Designing a minibinder against a CHRD domain-containing protein

The surface that the binder covers is a sheet of strands on a CHRD domain-containing protein from Acidobacteriota. It is largely nonpolar, made of alanine, valine and isoleucine side chains interspersed with threonines and glycines, and it is bordered by loops. The binder is a 73-residue minibinder that lays its own strands across this face.

Target sequence: MKGKLLFLLVGVLAFFSLQNVGKAQEPKPVIFKADITVAQEVPAPTPSLAIGAGVFVLNAERTELAYAVTFTGMSGQVVGAHFHGPAAMGVAAGVKRTICAPCESGKLITGVWSSMDMEALTPERVQDLLNGQIYFNAHTEGNLPGEIRGQLFPVSVP

Starting binder sequence: MISEEIIEEIKEEIIEFFEVDEDDIEVNKGPVVAFLVKNKGKIYVVVLTLSKKSKIKAYFYKGDKVKVIEYEA

Predicted complex (target, then binder):
Amino acid sequence: MKGKLLFLLVGVLAFFSLQNVGKAQEPKPVIFKADITVAQEVPAPTPSLAIGAGVFVLNAERTELAYAVTFTGMSGQVVGAHFHGPAAMGVAAGVKRTICAPCESGKLITGVWSSMDMEALTPERVQDLLNGQIYFNAHTEGNLPGEIRGQLFPVSVP
Amino acid sequence: MISEEIIEEIKEEIIEFFEVDEDDIEVNKGPVVAFLVKNKGKIYVVVLTLSKKSKIKAYFYKGDKVKVIEYEA
């Protein structure tokens, strides 16, 4: 982007638009955080002491979401964990990416959700991510619809 | 690409940022290098990314508290 280059080349109404567009042209990675809790799950699970946390980085190209998630205190064997969406807080949606099936609790689970995956990170799913419409959850034998859930929200980095 | 020296430096930052001991920290060196941090019944995650310019970024989040540290790979 060339901040000064367009003063002379565009009409009066377009001058300000071109300057602003040029500054915003280079995409940066977007970081997401999830606080993963029993209270976020829909439908409400049976009582559980489970907690989890996740940090996620969407690359500048919008083709890969690096993820690191963990959870502990699950009521039993974890049969699966997924990204779901599109859904706002309090709404359930279908699976968009399988993370593990079965899953080990108490440890970090890491990976990359990619545009090249079978369950692909498509442009639509990237937009859902950016709009806070993707959530993580984990399922147990006792809570097959899900035991814990965490919405992925973009976080500001100073 | 991410050296053991940098891993140990990040652990020192985790100890300070989260007010924990080294025994509260577990490193995962899988597809994404990340740290599990346990503190008084809460858990936190620190994730690393590696840029095309060999810059390593470590992302620290605790509630509303945020820190990002950059290293040369």

All structures and binding effects described here come from computation, not from measurement.

In the starting design, binder I43, V45, V47 and T49 run along one strand and cover target A53, V55, V57, A68 and T70. On one side, binder N28, V32 and L36 meet the region around target L108, T110 and G111. On the other, binder Y59, Y61 and V66 lie against target I31, K33, V155 and P158. Each trial makes two changes to the template, meaning the best binder so far.

Trial 1. Once E to D at position 26 and A to Q at position 34 are in the sequence, predicted affinity is much lower. In the template, E26 grazes the target loop from G106 to L108, and A34 sits close to target A68, L108 and T110. The variant cannot be placed reliably on the target, so its contacts are unknown. Glutamine may be too large for the space that alanine occupies. Neither change is kept.

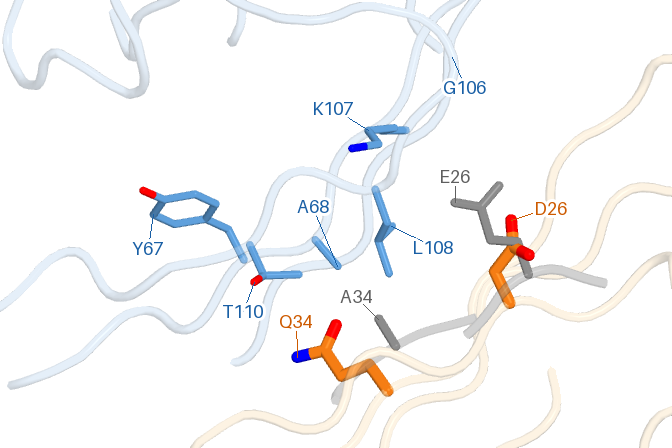
A to Q at position 34 and E to D at position 26 near target A68, L108 and T110, with old side chains gray, new ones orange and target residues blue. Only one of the repeated predictions is pictured each time, with dashes for its possible hydrogen bonds; the text goes by what most predictions agree on, which may be fewer bonds.

Trial 2. The variant with E to V at position 26 and L to Y at position 36, modelled in complex with the target, appears to be a much weaker binder. V26 makes no lasting contact, while Y36 meets target T70 and L108 as leucine does. The binder shifts, however, drawing its P31 off target G111 and its I43 off target I51 and G52. Fitting in the aromatic ring may be what displaces it. The template stands.

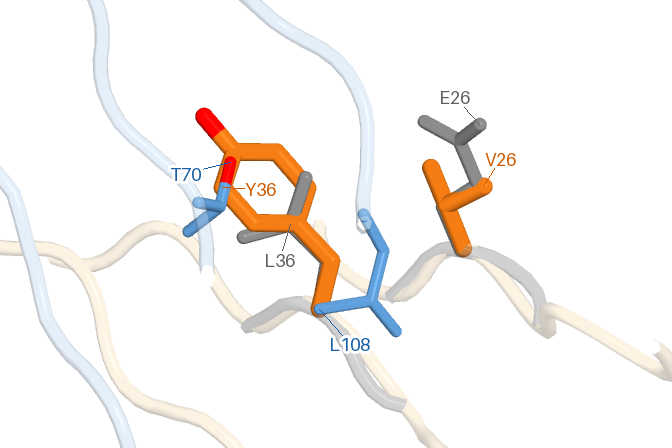
L to Y at position 36 and E to V at position 26, with target T70 and L108 and the old binder laid onto the new pose.

Trial 3. Bearing N to K at position 28 and Y to G at position 44, the binder is predicted to bind much less strongly. K28 retains asparagine's hydrogen bond to the backbone of target L108 but loses the one to T110. The binder shifts, and its L36 and I43 give up contacts. Position 44 has no steady target contact in either form, although glycine could loosen the strand it belongs to. Both changes are dropped.

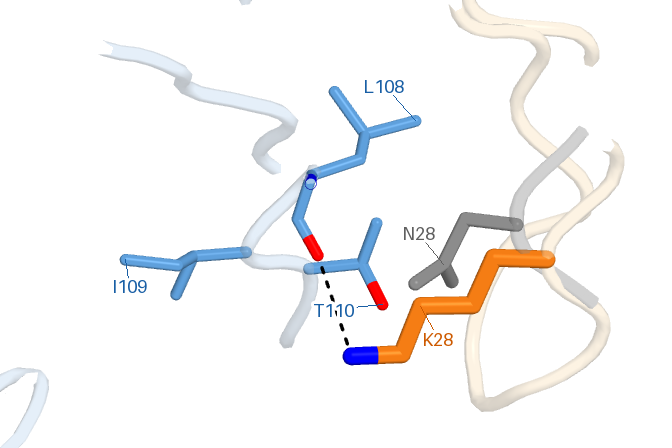
N to K at position 28, beside target L108, I109 and T110.

Trial 4. D to N at position 24 and N to H at position 28 yield a binder predicted to be about equivalent to the template. Position 24 lies in a loop that does not engage the target. H28 lacks the hydrogen bond to the backbone of target L108, but still touches that residue and hydrogen bonds to T110. A compact polar ring seems an adequate substitute for asparagine, and the template stays as it is.

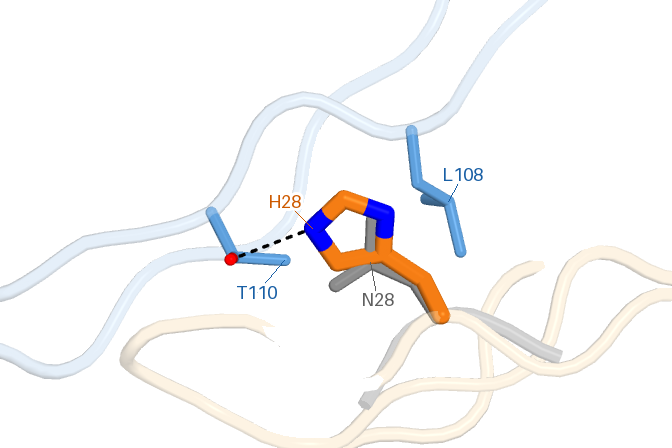
N to H at position 28, beside target L108 and T110.

Trial 5. When E to P at position 22 and L to R at position 36 are modelled, the complex is stabilized. Leucine reaches only target T70 and L108, whereas arginine also lies along G106 and K107 and hydrogen bonds to T70. Its long, flexible chain plausibly suits this junction of strand and loop. P22 makes no steady target contact but could stiffen its own loop, so the credit cannot be divided. Both changes enter the template.

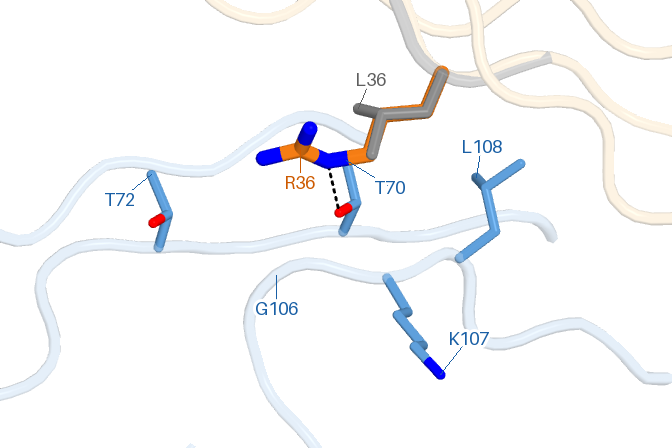
L to R at position 36, with target T70, G106, K107 and L108.

Trial 6. With R to V at position 36 and G to D at position 63 in the sequence, affinity is expected to be much lower. Of arginine's target partners, valine keeps only L108, probably because it is too short to span the site. D63 loses glycine's slight contact with target K33 and may also strain the binder loop. The template keeps R36 and G63.

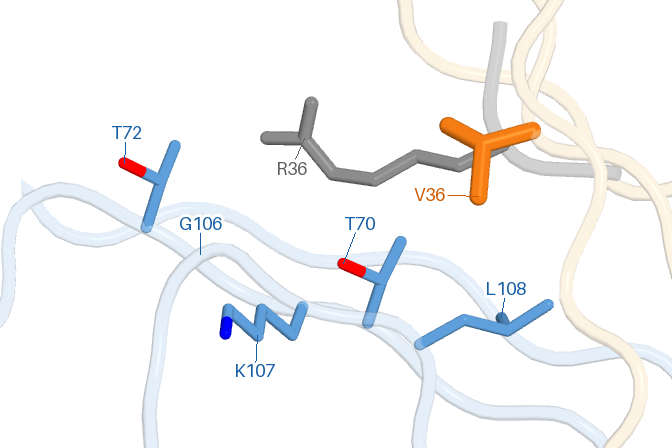
R to V at position 36, with target T70, G106, K107 and L108.

Trial 7. Modelled on the target, the variant with P to K at position 31 and V to L at position 47 seems no different as a binder. Neither residue at position 31 holds a target contact. V47 touches only target V55, while leucine extends to V57, Y67 and A68 as well. There is evidently room for a larger nonpolar side chain, but the pair brings no net gain and is not adopted.

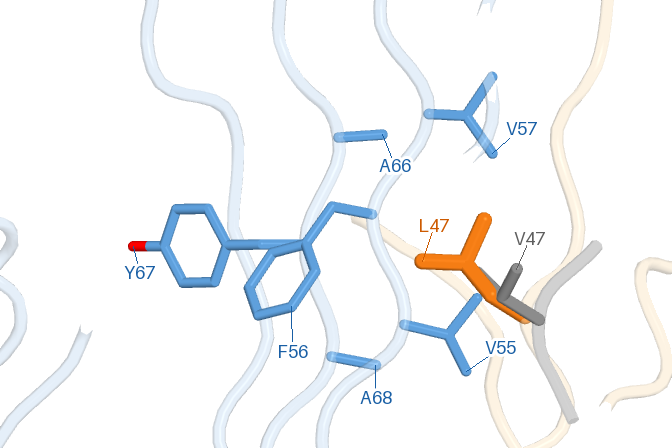
V to L at position 47, over target V55, V57, Y67 and A68.

Trial 8. Carrying E to R at position 26 and V to I at position 47, the binder is computed to bind with about the same strength. R26 only brushes target L108, which may be why reversing the charge is tolerated. I47 spreads from target V55 to V57, A66, Y67 and A68, while binder R36 loses target K107 and binder I43 loses target I51. Gains and losses may cancel, and the template is unchanged.

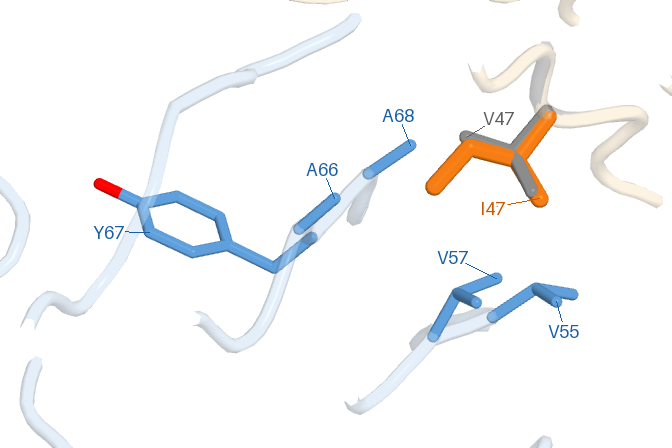
V to I at position 47, over target V55, V57, A66 and A68, with the old binder laid onto the new pose.

Trial 9. V to L at position 47 and Y to V at position 61, applied to the template, yield a tighter predicted binder. L47 now rests against target V55, F56, V57 and A66. V61 gives up tyrosine's contacts with target I31 and V155, keeps K33 and adds V55. Across the interface, the backbone of binder V32 replaces N28 as the hydrogen-bond partner of target T110. Since L47 brings no gain in trial 7, the smaller residue at 61, alone or together with leucine, may let the sheets settle better. Both changes are carried forward.

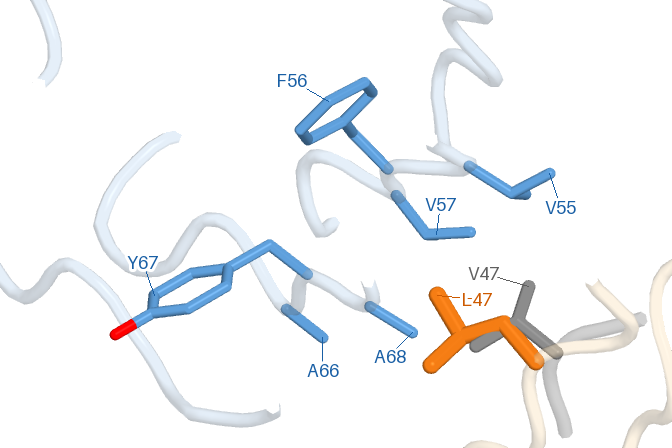
V to L at position 47, over target V55, F56, V57 and A66.

Trial 10. Modelling V to H at position 32 and L to G at position 47 destabilizes the complex. H32 preserves valine's contacts with target T110 and G111, including the backbone hydrogen bond. G47 loses all of leucine's partners and merely grazes target A68. Uncovering the nonpolar patch around target V55 is the likelier cause, and the variant is set aside.

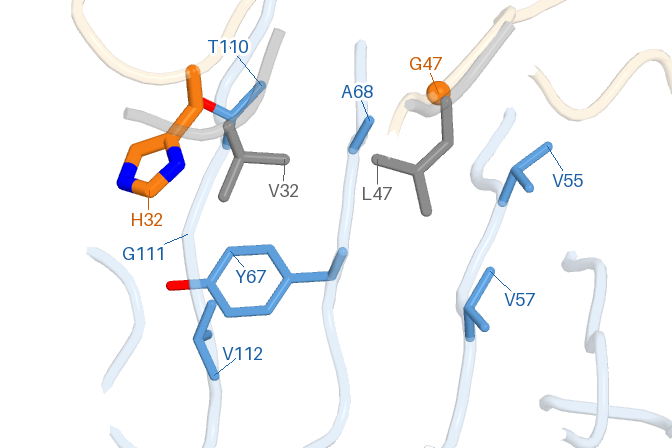
V to H at position 32 and L to G at position 47, with target V55, V57, A68, T110 and G111.

Trial 11. Once I to T at position 43 and L to I at position 47 are in place, predicted affinity is essentially unchanged. I43 lies against target G52 and T70, whereas threonine only skims A53 and T70. I47 keeps target V55 and A66, trading F56 and V57 for Y67 and A68. Either isomer seems able to cover this patch. The template retains I43 and L47.

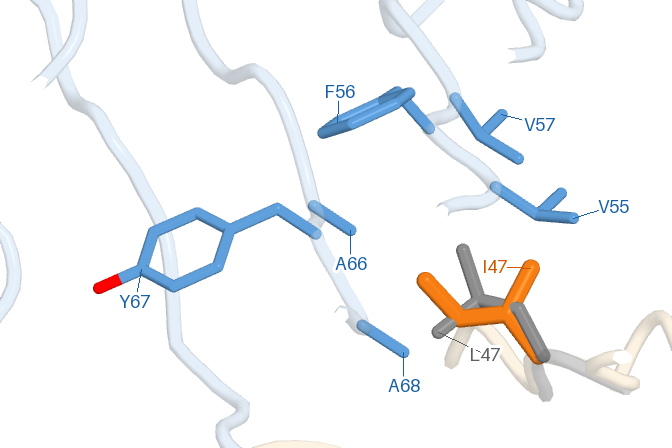
L to I at position 47, over target V55, F56, V57, A66, Y67 and A68.

Trial 12. The variant with V to D at position 32 and G to P at position 63 appears, in the modelled complex, to be a weaker binder. D32 hydrogen bonds to target T110 but loses valine's backbone bond and its close fit against T110 and G111. P63, like glycine, hardly reaches target K33. The cost could come from partly burying a charge or from constraining the loop with proline. Neither change is kept.

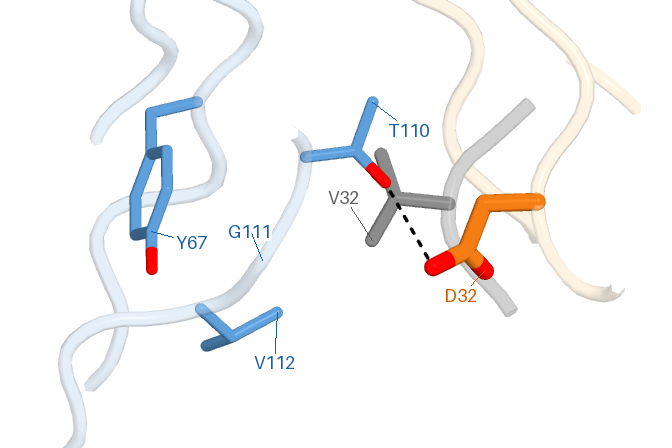
V to D at position 32, near target T110, G111 and V112.

Trial 13. Bearing R to I at position 36 and V to W at position 66, the binder is expected to bind much less strongly. Isoleucine still meets target T70, K107 and L108, but misses G106 and cannot make arginine's hydrogen bond. W66 keeps target V155 and exchanges P158 for I31 and S156, while binder T49 comes off target V57. Branching near the backbone at 36 and bulk at 66 could each spoil the fit. The template stands.

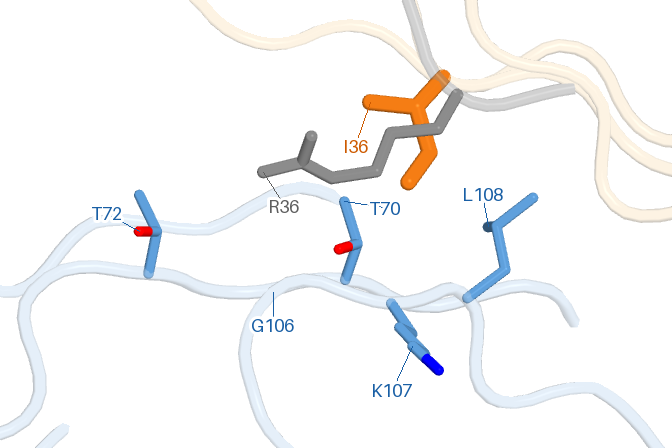
R to I at position 36, with target T70, G106, K107 and L108.

Trial 14. N to D at position 28 and R to M at position 36 yield a binder computed to be on a par with the template. D28 touches target L108 just as asparagine does. M36 keeps target T70 and L108, without the hydrogen bond or the reach to G106 and K107. This suggests that a long, unbranched shape matters more here than charge or hydrogen bonding. N28 and R36 remain in the template.

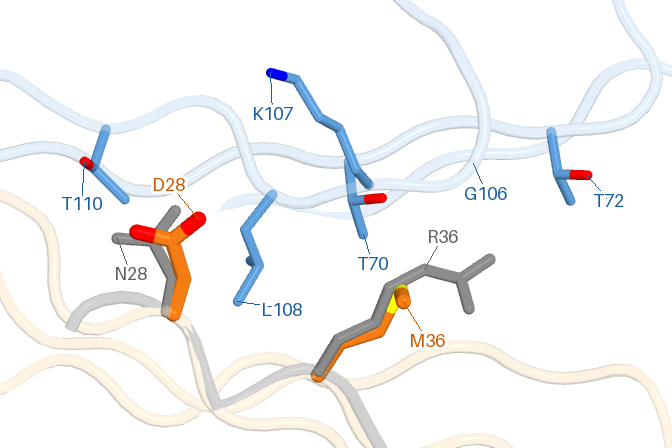
R to M at position 36 and N to D at position 28, with target T70, L108 and T110.

Trial 15. When R to Y at position 36 and G to K at position 63 are modelled, the complex is destabilized. Y36 keeps only target T70 and L108, but so does methionine, so these contacts alone do not explain the result. The rigid ring may sit less well, since binder A34 loses target L108. K63 also puts a positive charge near target K33, which it touches as lightly as glycine does. Both changes are dropped.

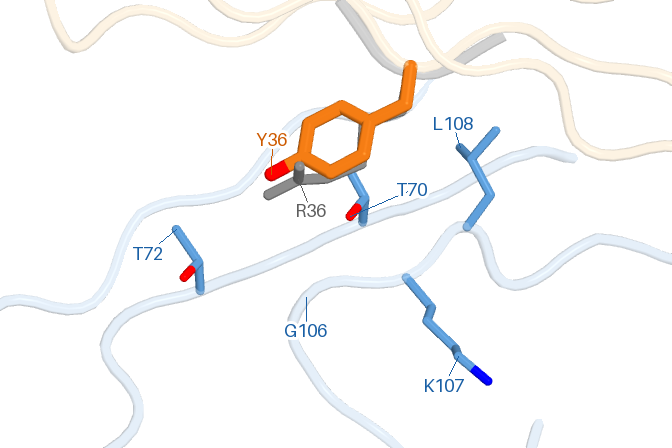
R to Y at position 36, with target T70, G106, K107 and L108.

Trial 16. With E to A at position 26 and Y to H at position 44 in the sequence, computed affinity stays about level. E26 brushes target G106 and L108, and alanine brushes only L108. H44 loses tyrosine's faint contact with target A53. Neither side chain seems to contribute much directly to the interface, and the template is unchanged.

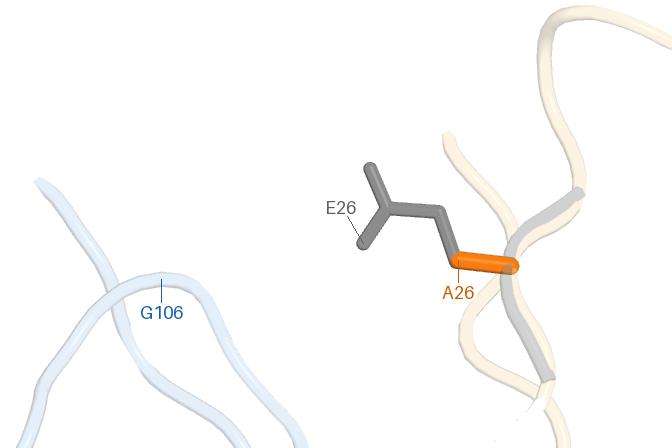
E to A at position 26, near target G106.

Trial 17. The variant with Y to L at position 59 and V to Y at position 66, modelled with the target, looks a much weaker binder. L59 retains tyrosine's partners, target I31 and V57, though with a smaller side chain. Y66 leaves target P158 for I31 and S156 while keeping V155, just as tryptophan does in trial 13. The repetition suggests that a large ring fits poorly at 66, although neither trial isolates it. The variant is set aside.

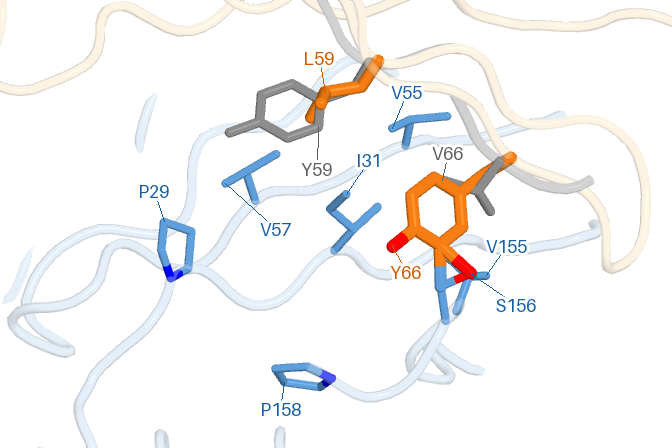
V to Y at position 66 and Y to L at position 59, with target I31, V57, V155, S156 and P158.

Trial 18. Carrying G to V at position 41 and Y to F at position 44, the binder is predicted to hold the target much less strongly. The light contact at position 41 moves from target I51 to G52 and A53. Whereas Y44 only skims target A53, F44 presses against G54 and V55. Meanwhile binder V45 loses target V55, and binder T49 loses target V57. Replacing the loop glycine may distort the strand that follows, or the ring may intrude. Neither change is kept.

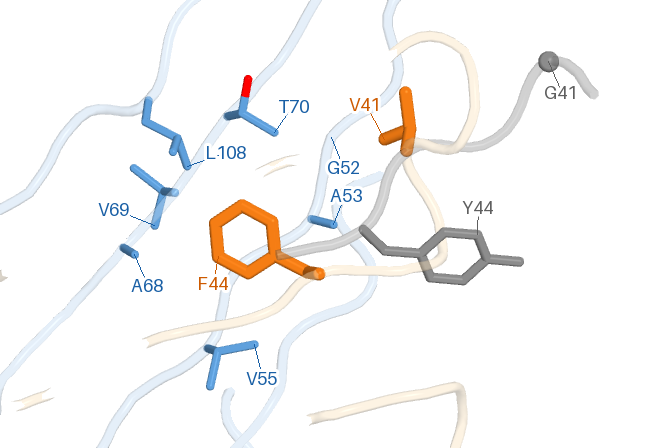
Y to F at position 44 and G to V at position 41, with target G52, A53 and V55.

Trial 19. A to I at position 34 and V to L at position 61 yield a much looser predicted binder. In the template, A34 sits against target L108, and V61 against target K33 and V55. No trustworthy arrangement of the complex emerges for the variant. Trial 1 also enlarges A34 and ends the same way, which points to crowding there, although L61 may contribute. The template stands.

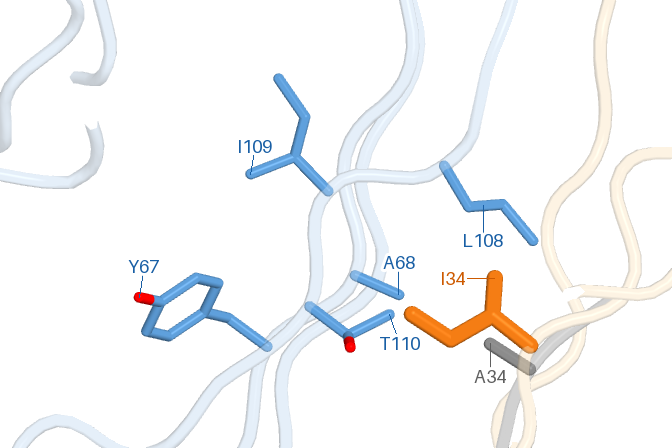
A to I at position 34, near target A68, L108 and T110, with the variant laid onto the earlier design's pose.

The best design overall is the template from trial 9, carrying E to P at position 22, L to R at position 36, V to L at position 47 and Y to V at position 61. It is predicted to bind far better than the starting design, and its interface is modelled with confidence.

Final binder sequence: MISEEIIEEIKEEIIEFFEVDPDDIEVNKGPVVAFRVKNKGKIYVVLLTLSKKSKIKAYFVKGDKVKVIEYEA

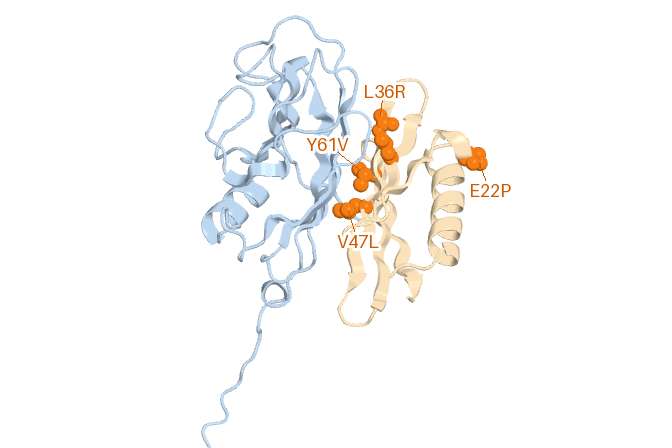
The whole final complex, with the target pale blue, the binder pale orange and the side chains that differ from the start as orange spheres.

For this target, the predictions favor a binder sheet with medium-sized nonpolar side chains at its center. Binder V45 and a leucine or isoleucine at 47 cover the patch around target V55, flanked by binder I43, T49 and Y59. Valine at 61 is favored in combination with L47. Position 36 does best with a long, flexible side chain, arginine or methionine, across target T70 and L108. Binder V32 supplies nonpolar contact and a backbone hydrogen bond at target T110, and position 28 accepts compact polar residues.

Because the changes come in pairs, the warnings are inferences. The predictions argue against enlarging binder A34, placing valine, isoleucine or tyrosine at 36, removing the side chain at 47, introducing aspartate at 32 or putting a large aromatic at 66. They also favor keeping the binder's loop glycines at 41 and 63.